Designing a minibinder against a DUF551 domain-containing protein from Eikenella

The target, an Eikenella DUF551 domain-containing protein or one domain of it: MTPERIEQERESFEAWISNPAPPVPIDPCQKQKDGRYAYDHIEFAWRAWQARATQSEWISVEDRPPEKEGYYLTCAIGCAVRNCQFDGTYFSYQQYDEEEWEFVEVIWFPDYWLSIPLPPTTNPAA

The starting binder, 76 residues long: RRRRRVRLILNSDDIAVLEEVARAYGKFGDLFRKKISKDDDPDYVSVDLYFDSQEDLDAFIAALYAYILYYRRRRR

Here is the predicted structure of the unmutated complex.
């Protein structure tokens, strides 16, 4: 992450960790002189937050395509984000063609992709 | 015997690459039936192509991706 992105993520993290307020009169966001959080469990939570935020960065298709088949957010400069299936070879989605009264598979060539979190599931423990 | 219709959305800068790959894969006649999309960005075009099988589609798209990326890296 860039320094600017790190500070944006820090702002979000501090809002999250401060709500609900702790049951004792402490500032969970208090920091030491070196910039680390004063409480070890907060510092470790911040490191986990950053690791998760890094996983959410847009990836250049030119650098590497997705390793797995699945659904991804995709975009190109000047284009809206599109949710696409990746089949190991290409990104695609379905579009209704009013002239032919059928859906057509649309393949496009985005510049970037992003992993989508899995939906909530009943089955990680069942 | 219905051929599978697939719609490609390409940057207009890549049309020459599409034509080259289409010729190599015997799809050049299908380009005369293309439909130009003007949806959100005039720099993009929409082209419909027809394939006999998923295998033919995969081979064509893999070649097209490789050539697009190659020329984009070499563009001056």
């Amino acid at each position: 992450m860039t320094p600017e992105r790190i500070e944006q993520e820090r702002e979000s993290f501090e809002a999250w960790i401060s709500n609900p307020a702790p049951p004792v009169p402490i500032d969970p966001c208090q920091k030491q002189k070196d910039g680390r959080y004063a409480y070890d469990h907060i510092e470790f939570a911040w490191r986990a937050w950053q690791a998760r935020a890094t996983q959410s960065e847009w990836i250049s298709v030119e650098d590497r395509p997705p390793e797995k088949e699945g659904y991804y957010l995709t975009c190109a400069i000047g284009c809206a984000v599109r949710n696409c299936q990746f089949d190991g070879t290409y990104f695609s989605y379905q579009q209704y063609d009013e002239e032919e009264w059928e859906f057509v598979e649309v393949i496009w060539f985005p510049d970037y992709w992003l992993s989508i979190p899995l939906p909530p599931t009943t089955n990680p423990a069942a | 015997r219905r051929r599978r219709r697939v719609r490609l959305i390409l940057n207009s800068d890549d049309i020459a690459v599409l034509e080259e790959v289409a010729r190599a894969y015997g799809k050049f006649g299908d380009l005369f039936r293309k439909k130009i999309s003007k949806d959100d960005d005039p720099d993009y075009v929409s082209v419909d192509l027809y394939f006999d099988s998923q295998e033919d589609l995969d081979a064509f798209i893999a070649a097209l991706y490789a050539y697009i990326l190659y020329y984009r890296r070499r563009r001056r």

The site centres on the edge of a target strand. The binder's first strand pairs with the backbone of target Glu105 and Ile107, and its arginines reach the target's acidic Asp97, Glu102 and Glu105. The binder's second helix lies across target Tyr90, Ile107 and Phe109, ending near target Glu62 and Asp111. All structures and outcomes here come from computation, and no affinity has been measured.

The first step mutates binder Leu8 to Ile, Asp41 to Ser, Tyr44 to Val and Asp58 to Val, and is predicted to be harmless. Ile8 and Val44 only graze target Ile107 and Cys79, where their predecessors pack, while Val58 removes a negative charge near target Asp87. Looser packing and relieved repulsion may cancel. The starting design remains the parent sequence, on which each step is built until a variant improves on it.

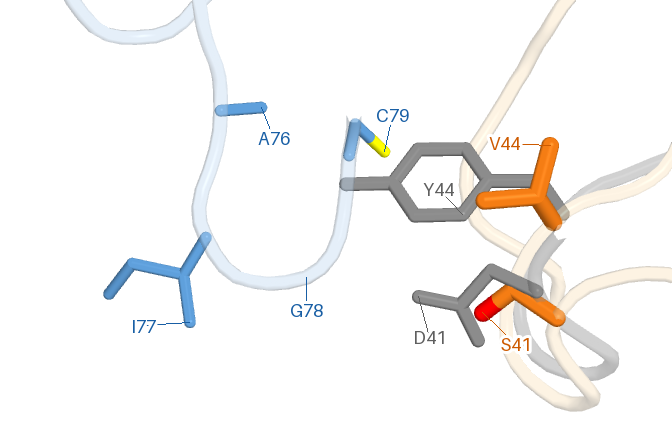
Binder Asp41 to Ser and Tyr44 to Val, old side chains gray and new ones orange, with target Gly78 and Cys79 in blue. Each close-up shows one of several predicted models, with close polar atoms joined by dashes; some don't hold up in repeat predictions, and the text doesn't count them.

Next come Arg4 to His, Arg7 to Gln, Tyr44 to Phe and Arg72 to Gly, and predicted affinity falls sharply. Salt bridges to target Glu105, Asp97 and Asp111 disappear with the arginines. Gln7 keeps the backbone pairing but loses the hydrogen bond to target Gln95. Since Phe44 still rests on target Cys79, the missing positive charges are the likelier cause.

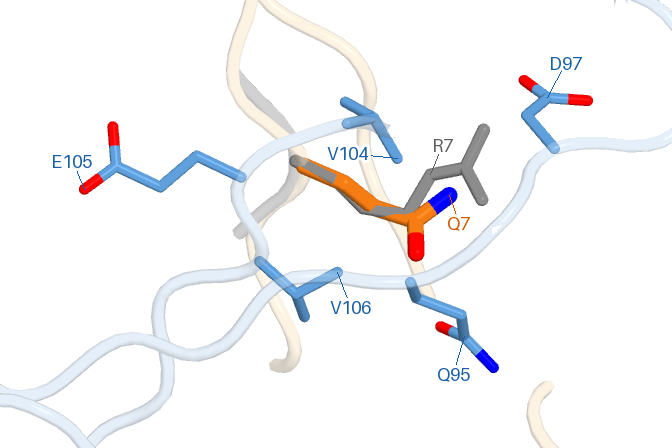
Binder Arg7 to Gln beside target Gln95, Asp97 and Val106.

Arg5 to Gln, Leu10 to Met, Gln54 to Val and Arg73 to Gln together give a large predicted loss. The binder cannot be placed reliably, so only the old contacts can guide us. In the parent sequence, Arg5 pairs with target Asp97 and Glu102, Leu10 touches target Phe109, Gln54 bonds to target Tyr90, and Arg73 pairs with target Glu62. Neutralising both ends of the interface may be too much.

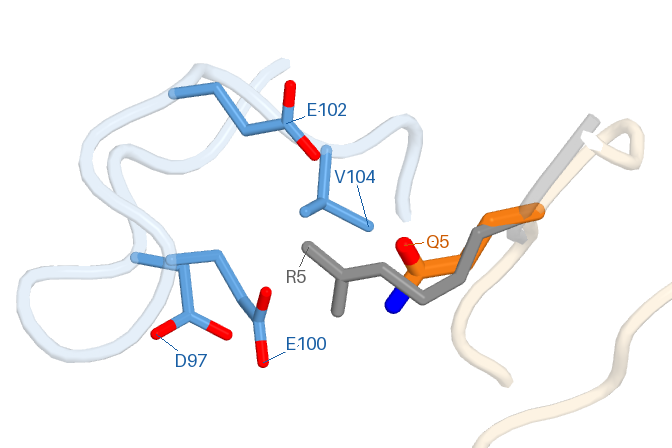
Binder Arg5 to Gln near target Asp97, Glu100 and Glu102.

With Asp39 to Asn, Ile61 to Leu and Leu64 to Tyr, the modelled interaction gets much weaker. Binder Ile61 fits against target Tyr90, Ile107 and Phe109, whereas leucine retains only Tyr90. Tyr64 still meets target Phe109, but binder Ile68 comes away from it. The new shapes appear to reseat the helix, and fresh contacts around target Thr89 and Tyr90 do not compensate.

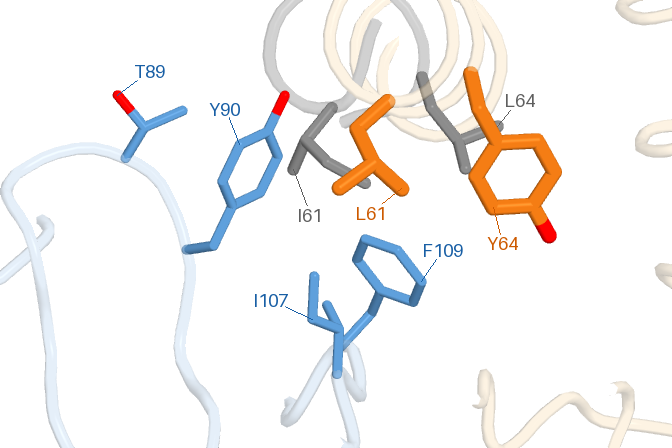
Binder Ile61 to Leu and Leu64 to Tyr, with target Tyr90, Ile107 and Phe109.

Changing Arg5 to Tyr, Arg7 to Lys, Leu8 to Trp and Ile9 to Tyr is predicted to weaken binding greatly. No dependable model of the complex emerges. All four belong to the pairing strand, where the original side chains cover target Val104, Val106, Ile107 and Trp108. Crowding by the new rings or disruption of the arginine salt bridges could be responsible.

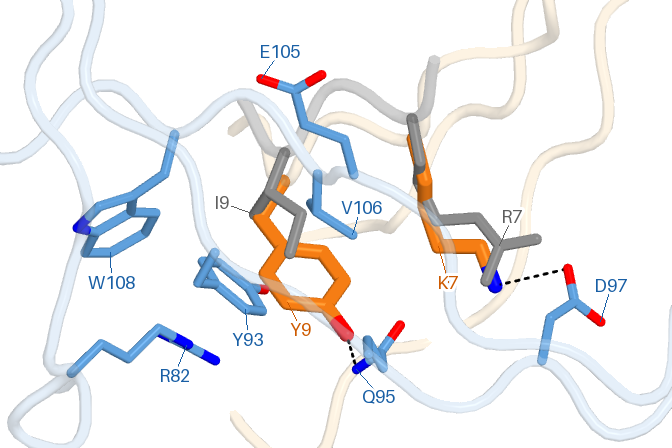
Binder Arg7 to Lys and Ile9 to Tyr among target Gln95, Asp97, Val106 and Trp108.

Arg5 to Glu, Leu8 to Glu and Leu69 to Phe bring a steep fall in predicted affinity. The binding geometry is uncertain, but chemistry suggests reasons. Glu5 would face target Asp97 and Glu102, turning attraction into repulsion, and Glu8 would put a charge against hydrophobic target Ile107. The effect of Phe69, whose predecessor touches target Glu62, cannot be separated out.

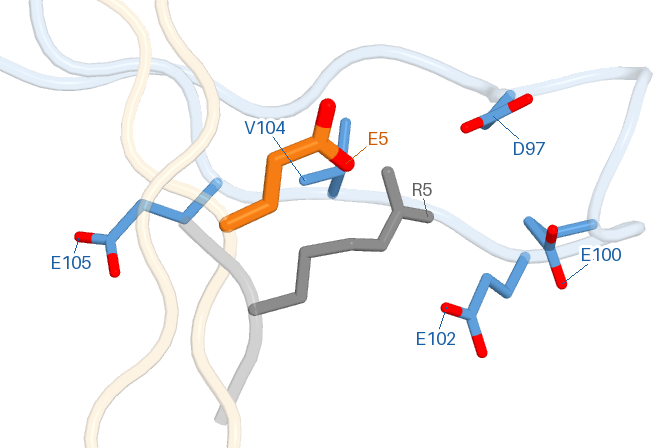
Binder Arg5 to Glu, superposed on the parent's pose, with target Asp97, Glu100 and Glu102.

The step combining Arg2 to His, Asp58 to Glu, Ala62 to Gly and Arg72 to Tyr is predicted to be harmful. Neither His2 nor Tyr72 holds on to the target, so the salt bridges to its Glu102 and Asp111 go. Glu58 reaches target Thr89 but remains near the like charge of target Asp87. Glycine may also make the binder's helix less stable.

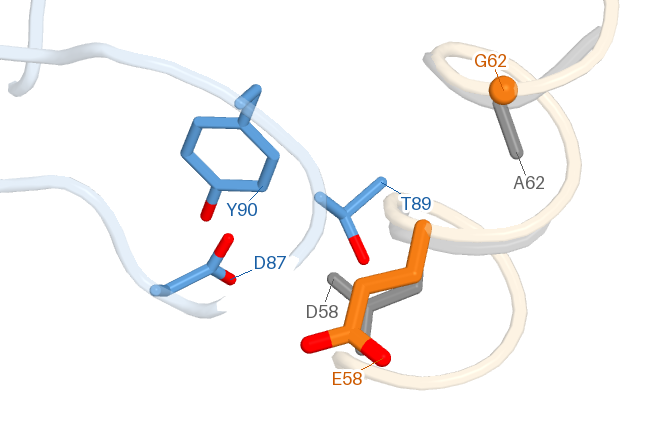
Binder Asp58 to Glu and Ala62 to Gly opposite target Asp87, Thr89 and Tyr90.

After Arg2 to Ile, Arg4 to Gln and Ile68 to Glu, predicted affinity falls. The salt bridges to target Glu102 and Glu105 are lost, and Glu68 gives up the hydrophobic contact with target Phe109. Binder Arg73 also lets go of target Glu62, so the cost may be spread over both strand and helix.

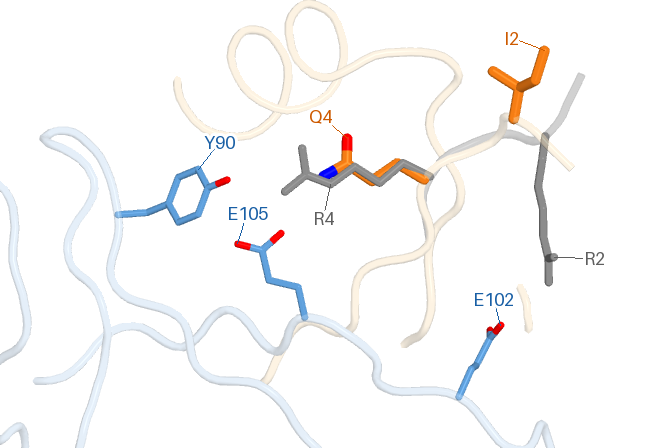
Binder Arg4 to Gln and Arg2 to Ile, with target Glu102 and Glu105.

Arg2 to Lys, Leu8 to Tyr, Asp39 to Thr and Asp58 to Asn make the modelled interaction far weaker. The binder finds no reliable position. Tyr8 is the natural suspect, because Lys2 keeps its charge, Asp39 has no stable partner and Asn58 removes a repulsion. A ring may not fit where leucine meets target Ile107, although this is not tested alone.

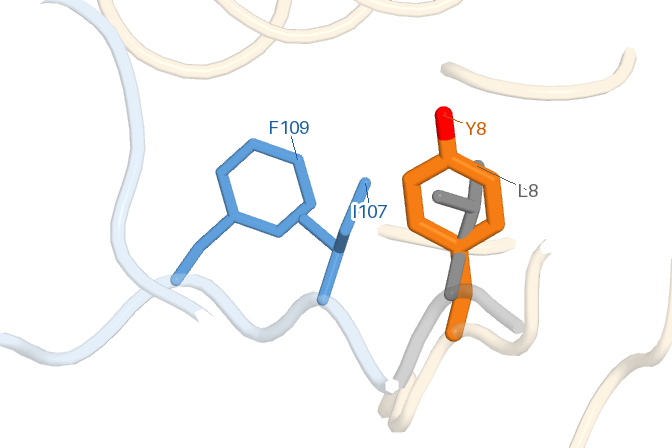
Binder Leu8 to Tyr next to target Ile107 and Phe109.

Mutating Asp39 to Ser, Gln54 to Ile and Leu64 to Ile produces a predicted loss. Ile54 cannot make glutamine's hydrogen bond to target Tyr90. Ile64, branched closer to the backbone than leucine, loses target Phe109, as does binder Ile61. Binder Arg72 picks up contacts with that phenylalanine, apparently too little to make up the difference.

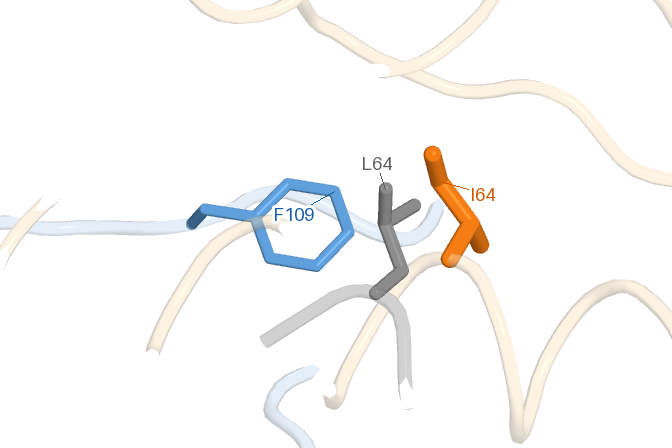
Binder Leu64 to Ile alongside target Phe109.

With Ile9 to Phe, Tyr44 to Trp, Tyr65 to Val and Leu69 to Tyr, predicted affinity rises. Phe9 preserves the strand pairing and the contact with target Trp108, trading target Val106 for Cys79 and Arg82. Trp44 extends from target Cys79 to Ala76 and Trp108, so the two rings cover a shared patch. On the helix, Val65 still touches target Phe109, while Tyr69 adds packing against target Val61 and Phe109 and a hydrogen bond to the backbone of target Pro110.

The broader aromatic packing plausibly outweighs the polar contacts that binder Arg2, Arg4 and Gln54 lose, though no single mutation can take the credit. All four are carried into the new parent sequence.

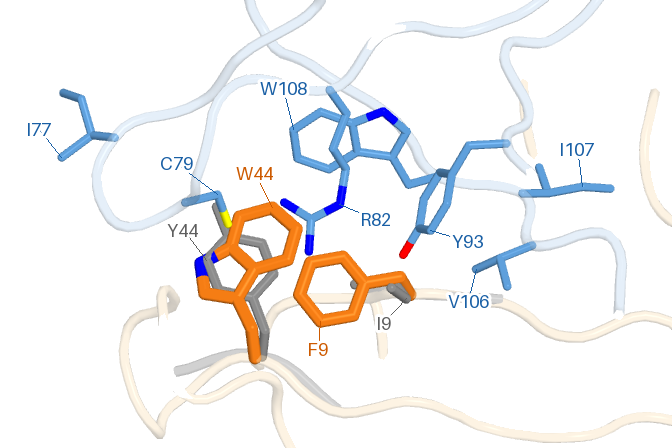
Binder Ile9 to Phe and Tyr44 to Trp, with target Cys79, Arg82 and Trp108.

On this background, Ser37 to Trp, Ile68 to Met and Arg72 to Ala are predicted to weaken binding. Met68 maintains contact with target Phe109, and Trp37 finds no lasting partner. The clearest change is at binder position 72, where alanine forfeits the salt bridge to target Asp111 and hydrogen bonds to the backbone of target Phe109 and Pro110. Binder loop contacts with target Gly78, Arg82 and Glu99 vanish too.

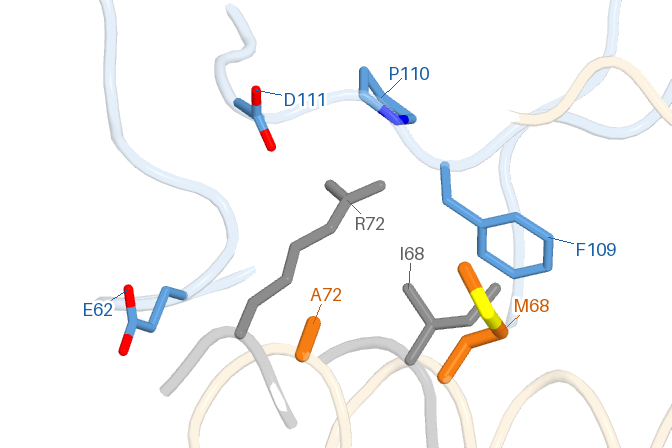
Binder Arg72 to Ala and Ile68 to Met near target Phe109, Pro110 and Asp111.

Phe9 to Pro, Lys34 to Ala and Ser37 to Tyr cause a large predicted loss. Proline has neither the aromatic ring nor the amide hydrogen used in strand pairing, and the backbone bond from position 9 to target Ile107 disappears. The binder shifts, with its Arg5 now pairing with that isoleucine and its Arg7 leaving target Gln95 and Asp97. Proline probably drives this, although Ala34 also gives up a salt bridge to target Glu99.

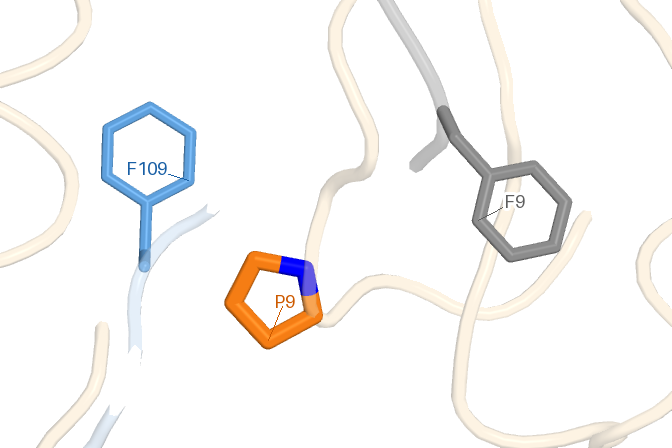
Binder Phe9 to Pro near target Phe109, with the parent superposed on the variant's pose.

For Phe9 to Leu, Ile68 to Glu and Arg73 to Met, the modelled interaction gets weaker. Leu9 keeps the backbone pairing and touches target Tyr93 and Trp108, but no longer reaches target Cys79 or Arg82. Glu68 stays against target Phe109, probably a poor setting for a carboxylate, and Met73 loses the hydrogen bond to the backbone of target Glu62.

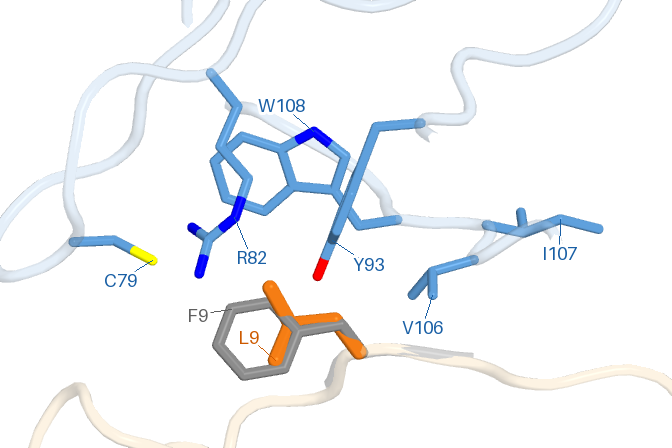
Binder Phe9 to Leu among target Cys79, Arg82, Tyr93 and Trp108.

The combination of Phe9 to Val, Ile68 to Trp and Tyr69 to Lys is predicted to be harmful. Val9 behaves like the original isoleucine, touching target Val106 and Trp108 but not Cys79 or Arg82. Trp68 remains on target Phe109, while Lys69 keeps none of tyrosine's packing or its bond to target Pro110. Either lost ring could account for the result.

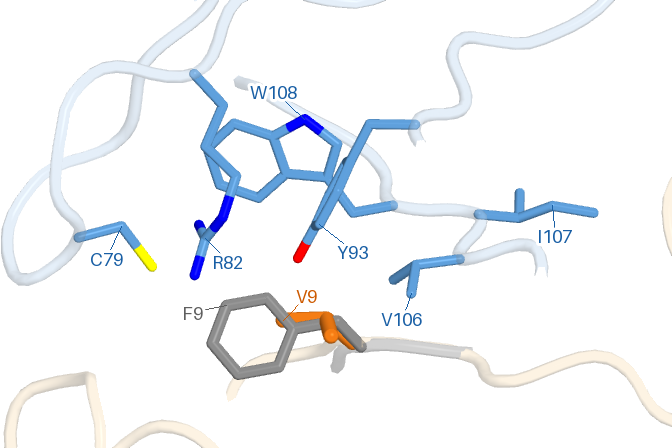
Binder Phe9 to Val, with target Cys79, Arg82, Val106 and Trp108.

Asp40 to Glu, Ser46 to Asn and Val65 to Lys give a predicted gain. Asn46 hydrogen-bonds to target Gln95, where serine has no stable contact. Lys65 keeps target Phe109 and adds packing on target Tyr90 and a hydrogen bond to the backbone of target Thr89, as suits a long side chain with a polar tip. Glu40 retains only the bond to the backbone of target Ala80, losing target Cys79 and Arg82, so the benefit more likely comes from the other two. All three join the parent sequence.

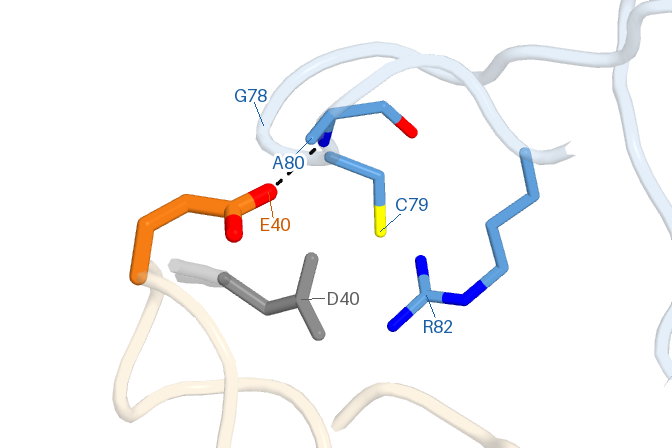
Binder Asp40 to Glu beside target Cys79, Ala80 and Arg82.

Following Arg5 to Lys, Ala24 to Ile, Asp39 to Ser and Arg75 to Asn, predicted affinity drops. The contacts do not explain this well. Lys5 keeps the salt bridge to target Glu100 and adds one to target Asp97, and the other three have no persistent contact before or after. Binder Lys34 does lose target Asp97, and binder Asn46 loses target Gln95, which may contribute.

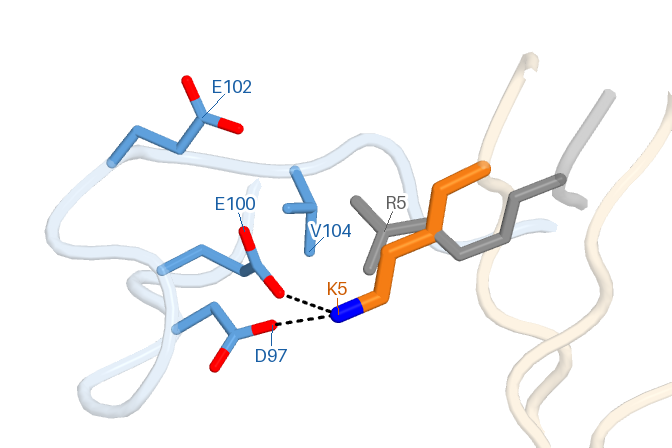
Binder Arg5 to Lys facing target Asp97, Glu100 and Glu102.

Lys34 to Arg, Asp41 to Gln, Tyr69 to Phe and Arg72 to Lys weaken the modelled interaction. Arg34 fails to keep lysine's salt bridges to target Asp97 and Glu100. Lacking the hydroxyl, Phe69 loses the bond to target Pro110 and packs only against target Val61. Lys72 preserves arginine's links to target Phe109 and Asp111, and Gln41 gains target Cys79, so binder positions 34 and 69 are the likelier causes.

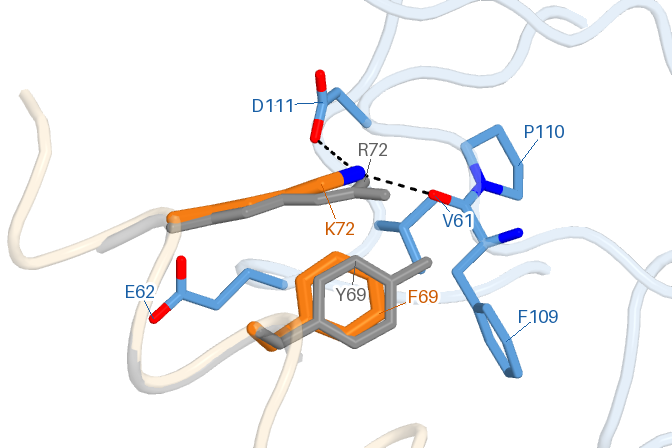
Binder Tyr69 to Phe and Arg72 to Lys, with target Val61, Phe109, Pro110 and Asp111.

The best design overall carries Ile9 to Phe, Asp40 to Glu, Tyr44 to Trp, Ser46 to Asn, Tyr65 to Lys (by way of Val) and Leu69 to Tyr. Its interface is modelled with confidence, and its predicted binding is far stronger than that of the starting design.

Its sequence is: RRRRRVRLFLNSDDIAVLEEVARAYGKFGDLFRKKISKDEDPDWVNVDLYFDSQEDLDAFIAALKAYIYYYRRRRR

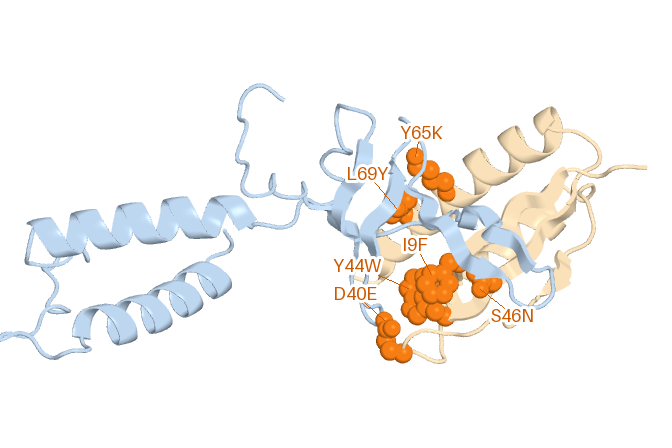
The whole final complex, with the target pale blue, the binder pale orange and side chains that differ from the start as orange spheres.

For this target, the predictions favor a binder strand paired with the backbone of target Ile107, bearing Arg7 for target Gln95 and Asp97 and an aliphatic side chain at position 8. Beside it they favor aromatic Phe9 and Trp44 over target Cys79 and Trp108, with polar Asn46 reaching target Gln95. Along the helix, binder Ile61, Lys65 and Ile68 supply nonpolar surface for target Tyr90 and Phe109, joined by Leu10 from the strand, and Tyr69 offers both a ring and a hydrogen bond to the backbone of target Pro110. Positive charge suits both acidic flanks, with binder Arg5 and Lys34 near target Asp97 and Glu100, and binder Arg72, Arg73 and Arg76 near target Glu62 and Asp111.

Because the mutations come in groups, each preference is an inference. With that caution, the predictions argue against proline in the pairing strand, a ring or an acid at binder position 8, smaller side chains at 9, altered branching at 61 or 64, an acid at 68, replacing Tyr69, and stripping positive charge from the edges of the interface.